Tuning a minibinder against a Streptomyces oxidase family protein

Our starting design is a 75-residue minibinder that lays a helix across a sheet of its target and pairs two of its own strands with the target's strands. That target is a pyridoxamine 5'-phosphate oxidase family protein from Streptomyces.

The target: MSTPPASLRMVEVSGAEALWLLEGSSLGRLVYTQRDLTVVRPGRHTWEFGRLVVRTPAPAAAVPATVTYHVDEIRVVGGTGWTVTVSGPVDVITDPDEAAHYQRTLAGWTHGPHDTLLRLHPKTVSGFRLARAEA

The starting binder: GLRPVTDPEEERIAMSIAAIIAAALRAQGKKAKPMEILYIDPDDGSETLYTVYAYFNDDDDDDEGDATFEAYRND

In silico complex, binder last:
Amino acid sequence: MSTPPASLRMVEVSGAEALWLLEGSSLGRLVYTQRDLTVVRPGRHTWEFGRLVVRTPAPAAAVPATVTYHVDEIRVVGGTGWTVTVSGPVDVITDPDEAAHYQRTLAGWTHGPHDTLLRLHPKTVSGFRLARAEA
Amino acid sequence: GLRPVTDPEEERIAMSIAAIIAAALRAQGKKAKPMEILYIDPDDGSETLYTVYAYFNDDDDDDEGDATFEAYRND
Repeated sequence: MSTPPASLRMVEVSGAEALWLLEGSSLGRLVYTQRDLTVVRPGRHTWEFGRLVVRTPAPAAAVPATVTYHVDEIRVVGGTGWTVTVSGPVDVITDPDEAAHYQRTLAGWTHGPHDTLLRLHPKTVSGFRLARAEA
Repeated sequence: GLRPVTDPEEERIAMSIAAIIAAALRAQGKKAKPMEILYIDPDDGSETLYTVYAYFNDDDDDDEGDATFEAYRND
């Protein structure tokens, strides 16, 4: 028999606090749908000039016109922490000088043949603080 | 077949995925069908397929709610 379903108590934070939390971390997840399959790929990010720059091993051709970027810190034992989700249109950074800048400031990946830089223009930003409900 | 996620690291991944789903469900005001998630491990690029059931129950307070989830690994 499976374990009982897990529950998370979620309390929304302001968009400003959500961006604060996101800026305080550097590792997240790029999320998009491909043929009814949700794909979650790693990303490293920085927030600059009202935009989110993401370095990801995702192939550039696979990334749709809009994506979601997700960042969290969750403690498994207590289920406490926070989550931030940013969604919006994205473009691939191809200018050589701009790409070189972000390649210097965002660490790359040691796996996979792709190294893609994306600029995400936020349309929605949401964040929550989490707590696991007990029994 | 599907089996429950019981490893602590997989549980953290499942909780992260559930939070993503719950945020999307709240925005749409829906209960989700089970979602298949292809997760690419950040450390080694390995792929794992999860099936996640998620439900969001909005309480009296608009900025609060409960997300309930079950996560399974598809081997």

The binder's second strand makes backbone hydrogen bonds with target T38 and V40, and its fourth does the same with target A6, L8 and M10. The helix meets a surface that includes target D72, I74 and T83. Every structure and outcome here is a computed prediction, not a laboratory measurement.

Binder E36 bonds through its backbone to target T38, while binder T68 touches target P5 and hydrogen bonds to target S7. Which direction does predicted binding move with E to R at position 36 and T to S at position 68? Nowhere; it stays about flat. Arginine keeps the backbone bond, and serine merely rests against target S7, so threonine's extra contacts seem dispensable. The starting design remains the current lead.

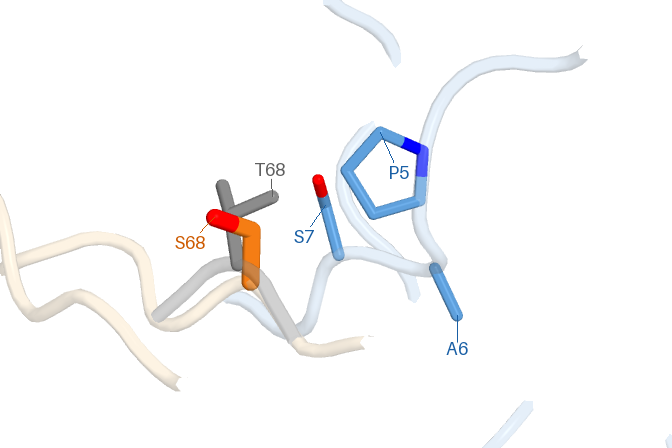
T to S at position 68 beside target P5, A6 and S7, with the old side chain gray, the new one orange and target residues blue. These views use one predicted model apiece and draw its polar contacts as dashes; some don't hold up in repeat predictions, and the text doesn't count them.

Binder Y39 lies against target R29 and V40, and binder D63, in a loop, pairs backbones with target E12. After Y to L at position 39 and D to L at position 63, does the binder bind more or less avidly? Far less avidly, the prediction says. L39 reaches only target V40, L63 loses the backbone bond, and binder R26 loses its salt bridge to target E12. Either change could be responsible.

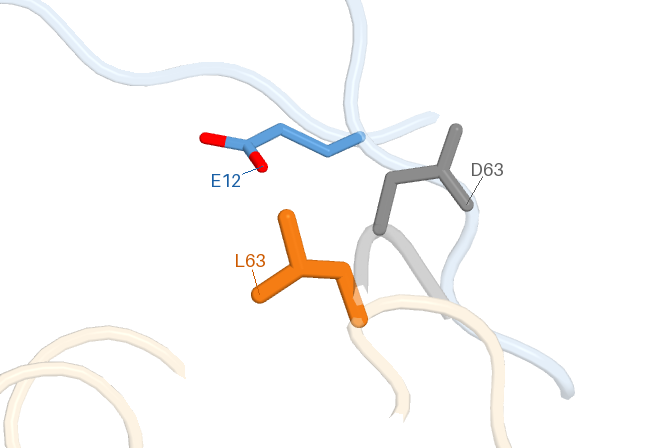
D to L at position 63, with target E12.

Binder M35 grazes target T38, while the loop's E64 touches target V11 and forms a salt bridge with target R9. What's the predicted outcome of M to Q at position 35 and E to D at position 64? An improvement. The shorter D64 keeps both partners and hydrogen bonds to the backbone of target E12, as binder D63 gives up its own bond there. The loop may fit better, though Q35 could contribute too. Both changes enter the current lead.

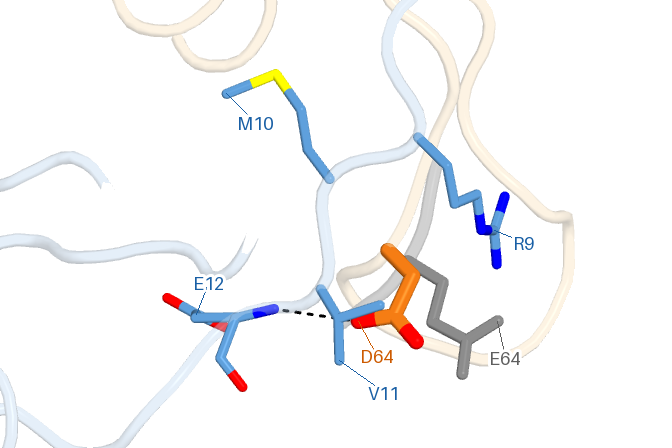
E to D at position 64, with target R9 through E12.

Binder P42 sits in a loop against target P42 and W109, its backbone bonded to target H111, and binder E70 touches target P5. Where does modelled binding go with P to R at position 42 and E to D at position 70? It stays roughly level. Arginine adds contact with target L27 and R29, but brings two positive charges together, and D70 only brushes the target. Gains and costs may cancel, and neither change is kept.

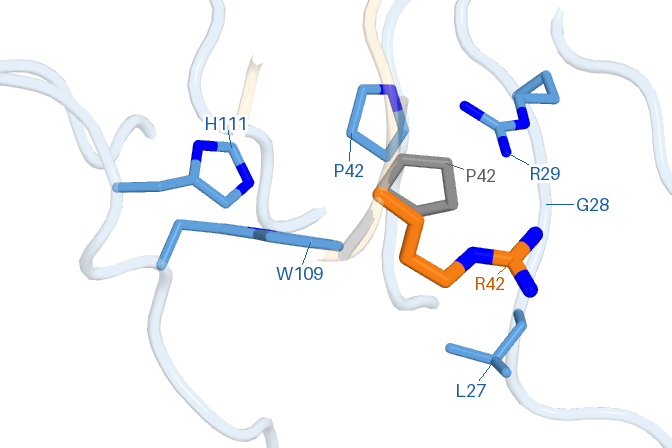
P to R at position 42, among target L27, R29, P42, W109 and H111.

On the binder's helix, E11 forms a salt bridge with target R132 and S16 hydrogen bonds to target D72. After E to R at position 11 and S to Q at position 16, should we expect tighter or looser binding? Far looser, with no reliable pose predicted. Arginine may repel target R132, or glutamine may crowd serine's place.

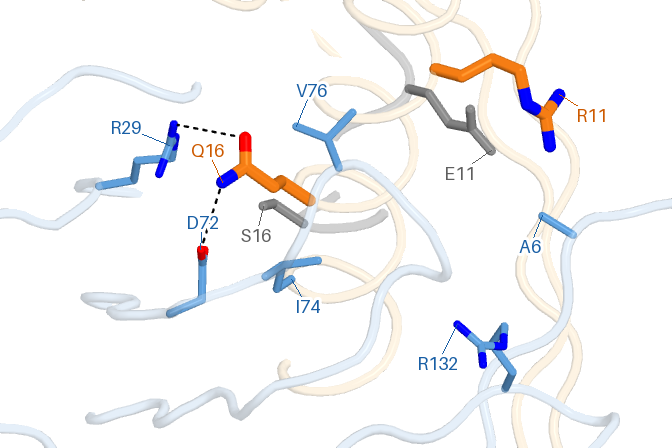
S to Q at position 16 and E to R at position 11, near target R29, D72, V76 and R132.

The helix's M15 lies among target L8, I74, V76 and G79, while binder L49, on the third strand, scarcely reaches target L37. What comes of M to K at position 15 and L to Y at position 49? A gain in predicted binding. Tyrosine now rests on target L37, and lysine retains target L8, I74 and G79, presumably through its hydrocarbon stem. The ring's added reach may help, even as binder E11 loses its salt bridge, but the trial doesn't separate the changes. Both join the current lead.

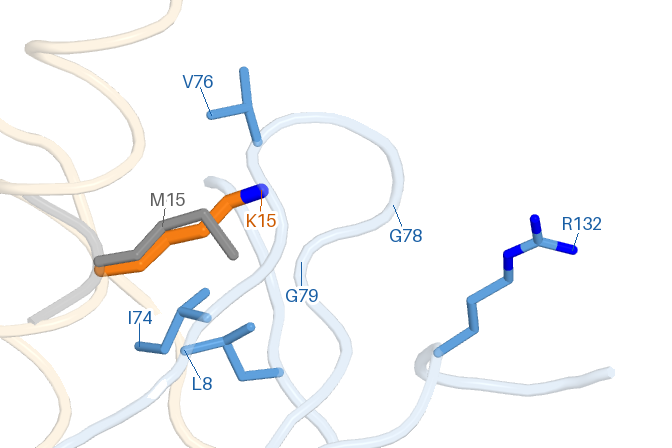
M to K at position 15, among target L8, I74, V76 and G79.

Take that K15, beside target L8 and I74, and binder L38, which touches target L37 and V39 and pairs backbones with target T38 and V40. Which way does predicted binding move with K to N at position 15 and L to P at position 38? Sharply downward, leaving no dependable pose. Proline lacks the amide hydrogen used in strand pairing, and asparagine lacks lysine's long stem, so both are suspects.

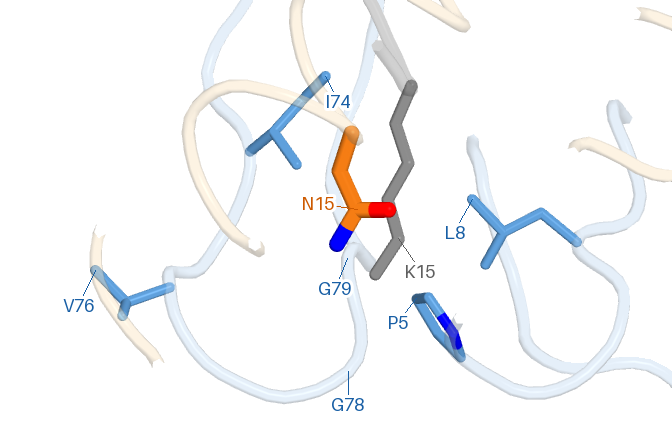
K to N at position 15, with target L8, I74, V76 and G79.

The helix's A19 rests on target T83, and binder L38 still meets target L37 and V39. After A to P at position 19 and L to Q at position 38, is binding more or less avid? Much less, by the prediction, and the binder can't be placed with confidence. Proline probably distorts the helix, and glutamine may suit the greasy strand contact poorly.

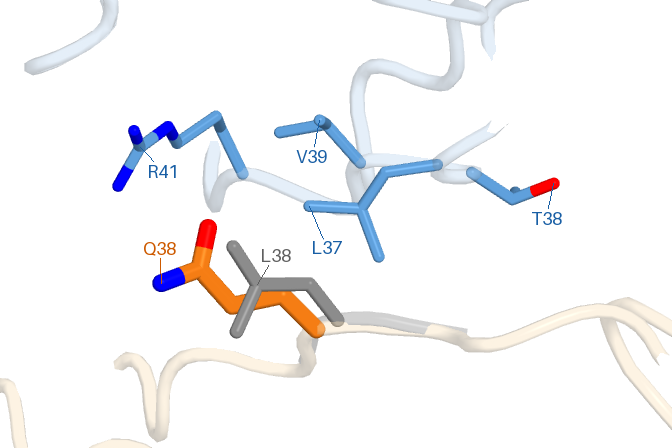
L to Q at position 38, with target L37, T38, V39 and R41.

Binder E9, on the helix, skims target V76, and binder E36 pairs with target T38. What's the outcome of E to D at both positions 9 and 36? A reduction in modelled binding. D9 has no lasting contact, while D36 keeps the backbone bond. The contacts explain little, although aspartate generally favors helices and strands less than glutamate does.

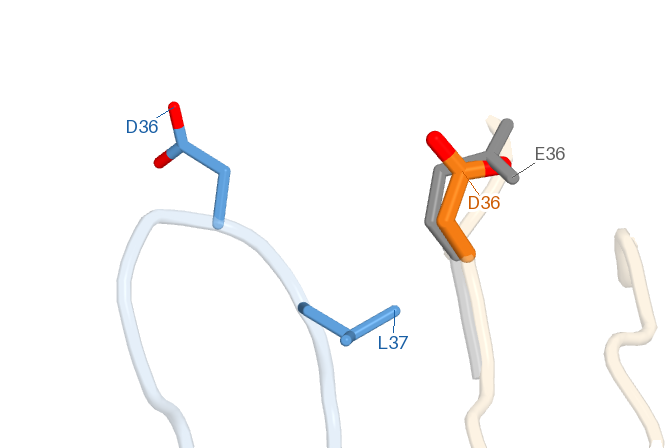
E to D at position 36, beside target D36 and L37.

Binder E36 and A67 belong to different strands, pairing with target T38 and L8 respectively. Which direction does computed binding take with E to V at position 36 and A to M at position 67? Steeply downward. No trustworthy pose emerges. Methionine might be too bulky for alanine's place, but we can't clear valine of blame.

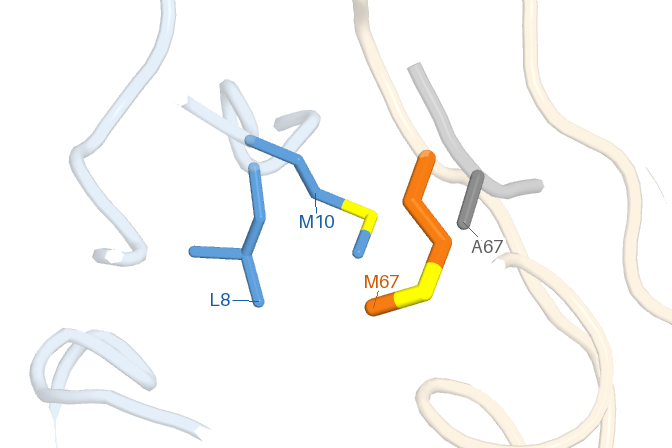
A to M at position 67, with target L8 and M10.

Binder I37 leans on target T38, and binder Y72, on the fourth strand, just brushes target T3. After I to P at position 37 and Y to L at position 72, is the expected hold stronger or weaker? Far weaker, with the placement uncertain. A proline within the pairing strand is the likelier cause, since tyrosine offers the target so little.

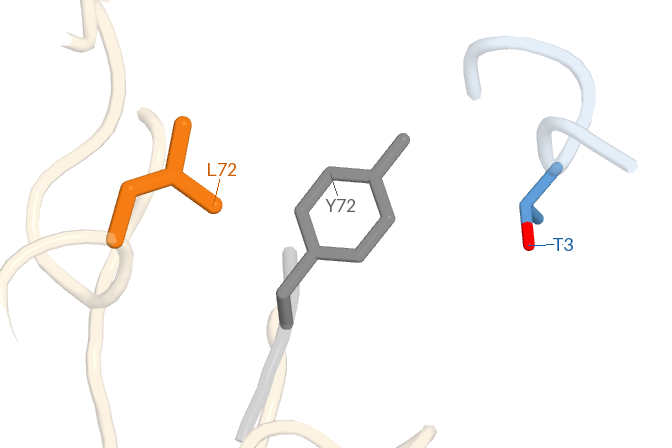
Y to L at position 72 near target T3, with the variant laid onto the earlier design's pose.

Back on the helix, R12 lies across target I74 and V76, and S16 bonds to target D72. What results from R to K at position 12 and S to F at position 16? A large predicted loss, without a credible pose. Both larger replacements for S16 have now accompanied a collapse, which suggests limited room, though neither comes alone.

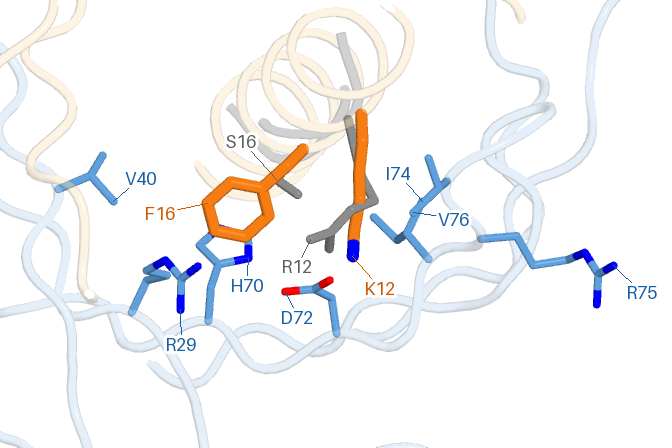
S to F at position 16 and R to K at position 12, near target R29, H70, D72, I74 and V76.

Binder D41 hardly meets target H111, and binder D63 sits against the similarly charged target E12. Where does predicted binding head with D to N at position 41 and D to P at position 63? Far downward. N41 makes no steady contact, P63 still touches target E12, and binder D59 loses its salt bridge to target R9. Proline may constrain the loop enough to outweigh any relief from repulsion.

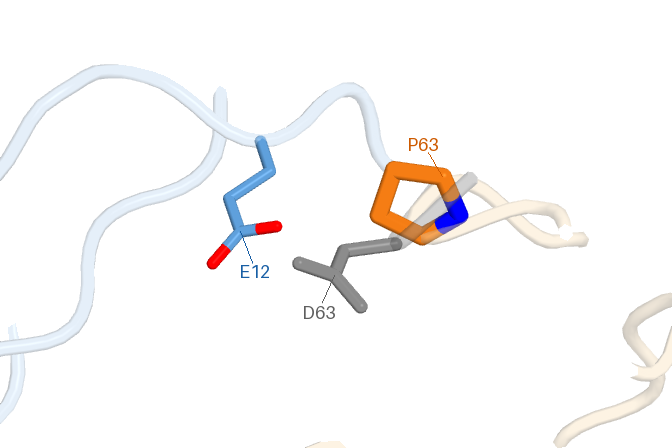
D to P at position 63, with target E12.

Binder L38 contacts target L37 and V39, and binder F56, on the third strand, contacts target M10. After L to E at position 38 and F to Y at position 56, does the design bind more or less avidly? Much less avidly, as modelled. E38 keeps the strand pairing and gains a salt bridge with target R41, but loses target V39; Y56 still touches target M10. Putting polar groups at greasy contacts may cost more than the salt bridge returns.

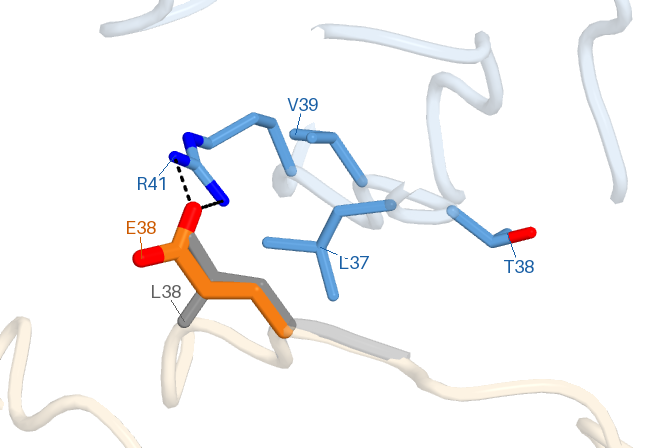
L to E at position 38, with target L37, T38, V39 and R41.

Now consider the same L38, against target L37 and V39, together with binder P4, on the first strand against target T3. What's the predicted effect of P to R at position 4 and L to V at position 38? No meaningful shift. R4 adds a hydrogen bond to the backbone of target P4, and valine preserves leucine's contacts. A hydrophobic, strand-friendly residue seems sufficient at 38. The current lead stays as it is.

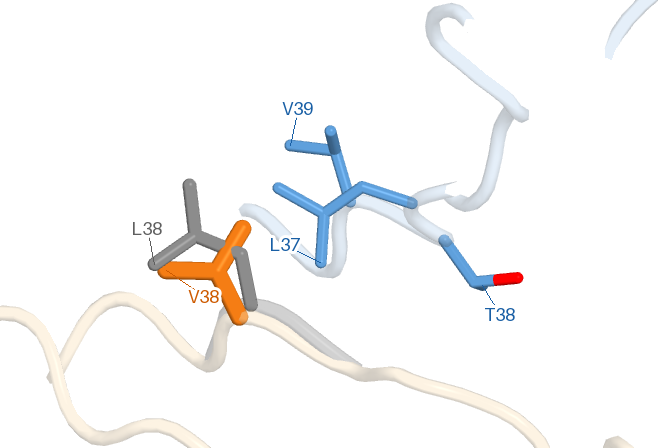
L to V at position 38, with target L37, T38 and V39.

Binder I37 touches target T38, and binder F56 touches target M10. Which way does modelled binding go with I to M at position 37 and F to W at position 56? A long way down, and no convincing pose remains. Both replacements are hydrophobic, so shape may be the trouble: methionine lacks isoleucine's branch, and tryptophan needs more room.

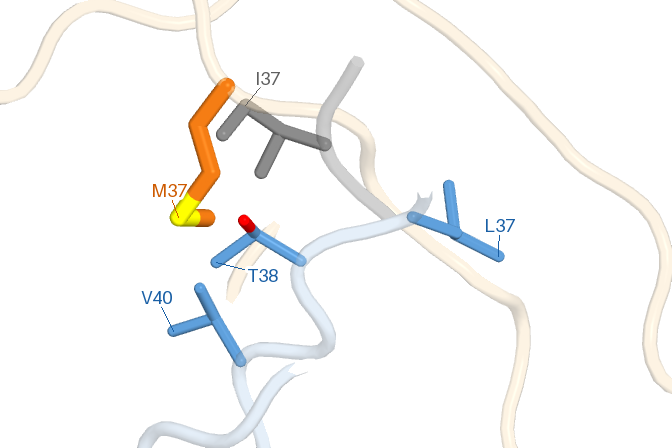
I to M at position 37 near target L37, T38 and V40, with the variant laid onto the earlier design's pose.

Binder A19 meets target T83, while binder F69 lies on target A6 and L8 and pairs backbones with the former. After A to K at position 19 and F to M at position 69, is predicted binding tighter or looser? Far looser. The pose shifts, K19 only grazes target M10, and M69 has no stable contact. Crowding under the helix, loss of the aromatic ring, or both could explain it.

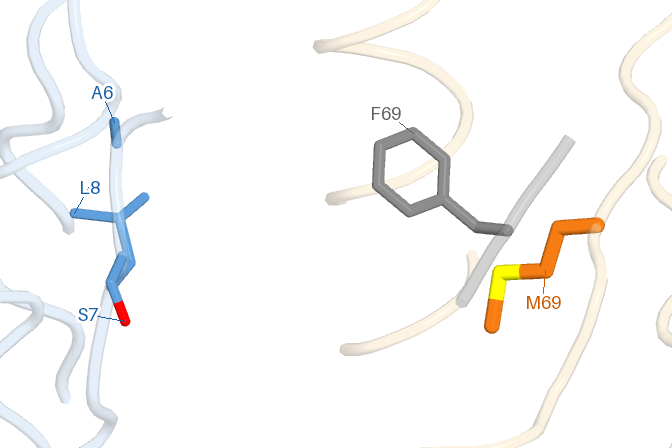
F to M at position 69, with target A6, S7 and L8.

Further along the helix, A22 touches target M10, and A24 has no regular partner. What follows from A to L at position 22 and A to Q at position 24? Better predicted binding. L22 rests on target M10, and Q24 lightly brushes target T68. Leucine plausibly covers the methionine more fully, though glutamine's share is unknown. The gain comes despite binder F56 leaving target M10 and binder R26 and D59 losing their salt bridges. Both changes pass into the current lead.

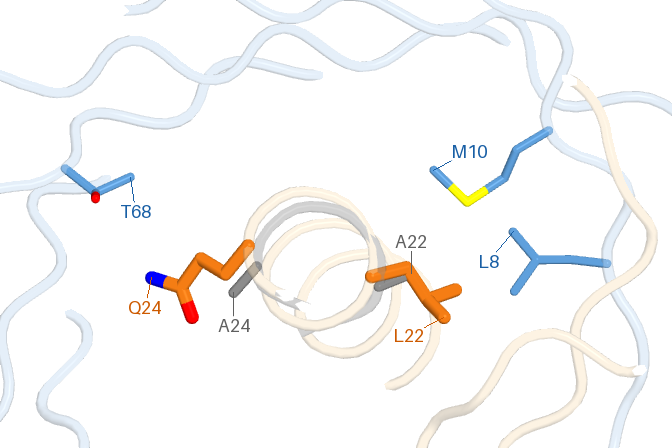
A to L at position 22 and A to Q at position 24, with target L8, M10 and T68.

Binder E36 bonds to the backbone of target T38, and binder I37 leans on that same residue. Which direction does expected binding move with E to Q at position 36 and I to M at position 37? Strongly downward. Both contacts survive, and Q36 even adds one with target L37, so the contacts don't explain the fall. Methionine at 37 is shared with an earlier large loss, hinting that isoleucine's branched shape supports the strand.

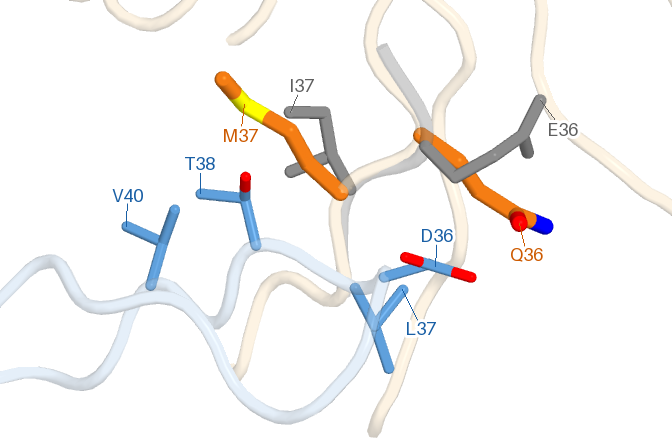
E to Q at position 36 and I to M at position 37, with target D36, L37, T38 and V40.

The best design is therefore the current lead, carrying K15, L22, Q24, Q35, Y49 and D64. It is predicted to bind far better than the start, with a confidently modelled interface.

Its sequence: GLRPVTDPEEERIAKSIAAIILAQLRAQGKKAKPQEILYIDPDDGSETYYTVYAYFNDDDDDDDGDATFEAYRND

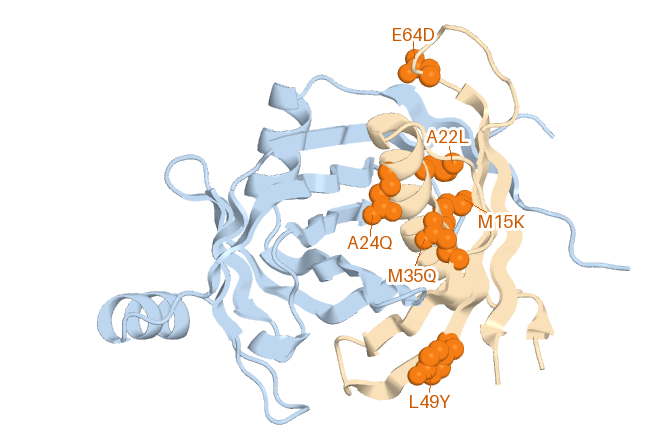
The whole final complex, with the target pale blue, the binder pale orange and side chains that differ from the start as orange spheres.

So what does this target want? The predictions favor two paired strands: binder positions 36, 38 and 40 along target T38 and V40, and positions 65, 67 and 69 along target M10, L8 and A6. On those strands they favor keeping branched I37, leucine or valine at 38, and aromatic Y39 and F69. Nearby in the best design, binder Q35 hydrogen bonds to target T38, Y49 covers target L37, and acidic D66 meets target R9.

On the binder's helix, the predictions favor a long side chain at 15 against target L8 and I74, small residues at 16 and 19 facing target D72 and T83, and leucine at 22 on target M10. They argue against new prolines in the helix, the second strand or position 63, against polar residues at 38 and methionine at 37, and against added bulk at 16, 19, 56 or 67. Because the changes all come in pairs, each preference is an inference, but together they suggest that intact strand pairing and well-fitted hydrophobic contacts matter more here than extra salt bridges.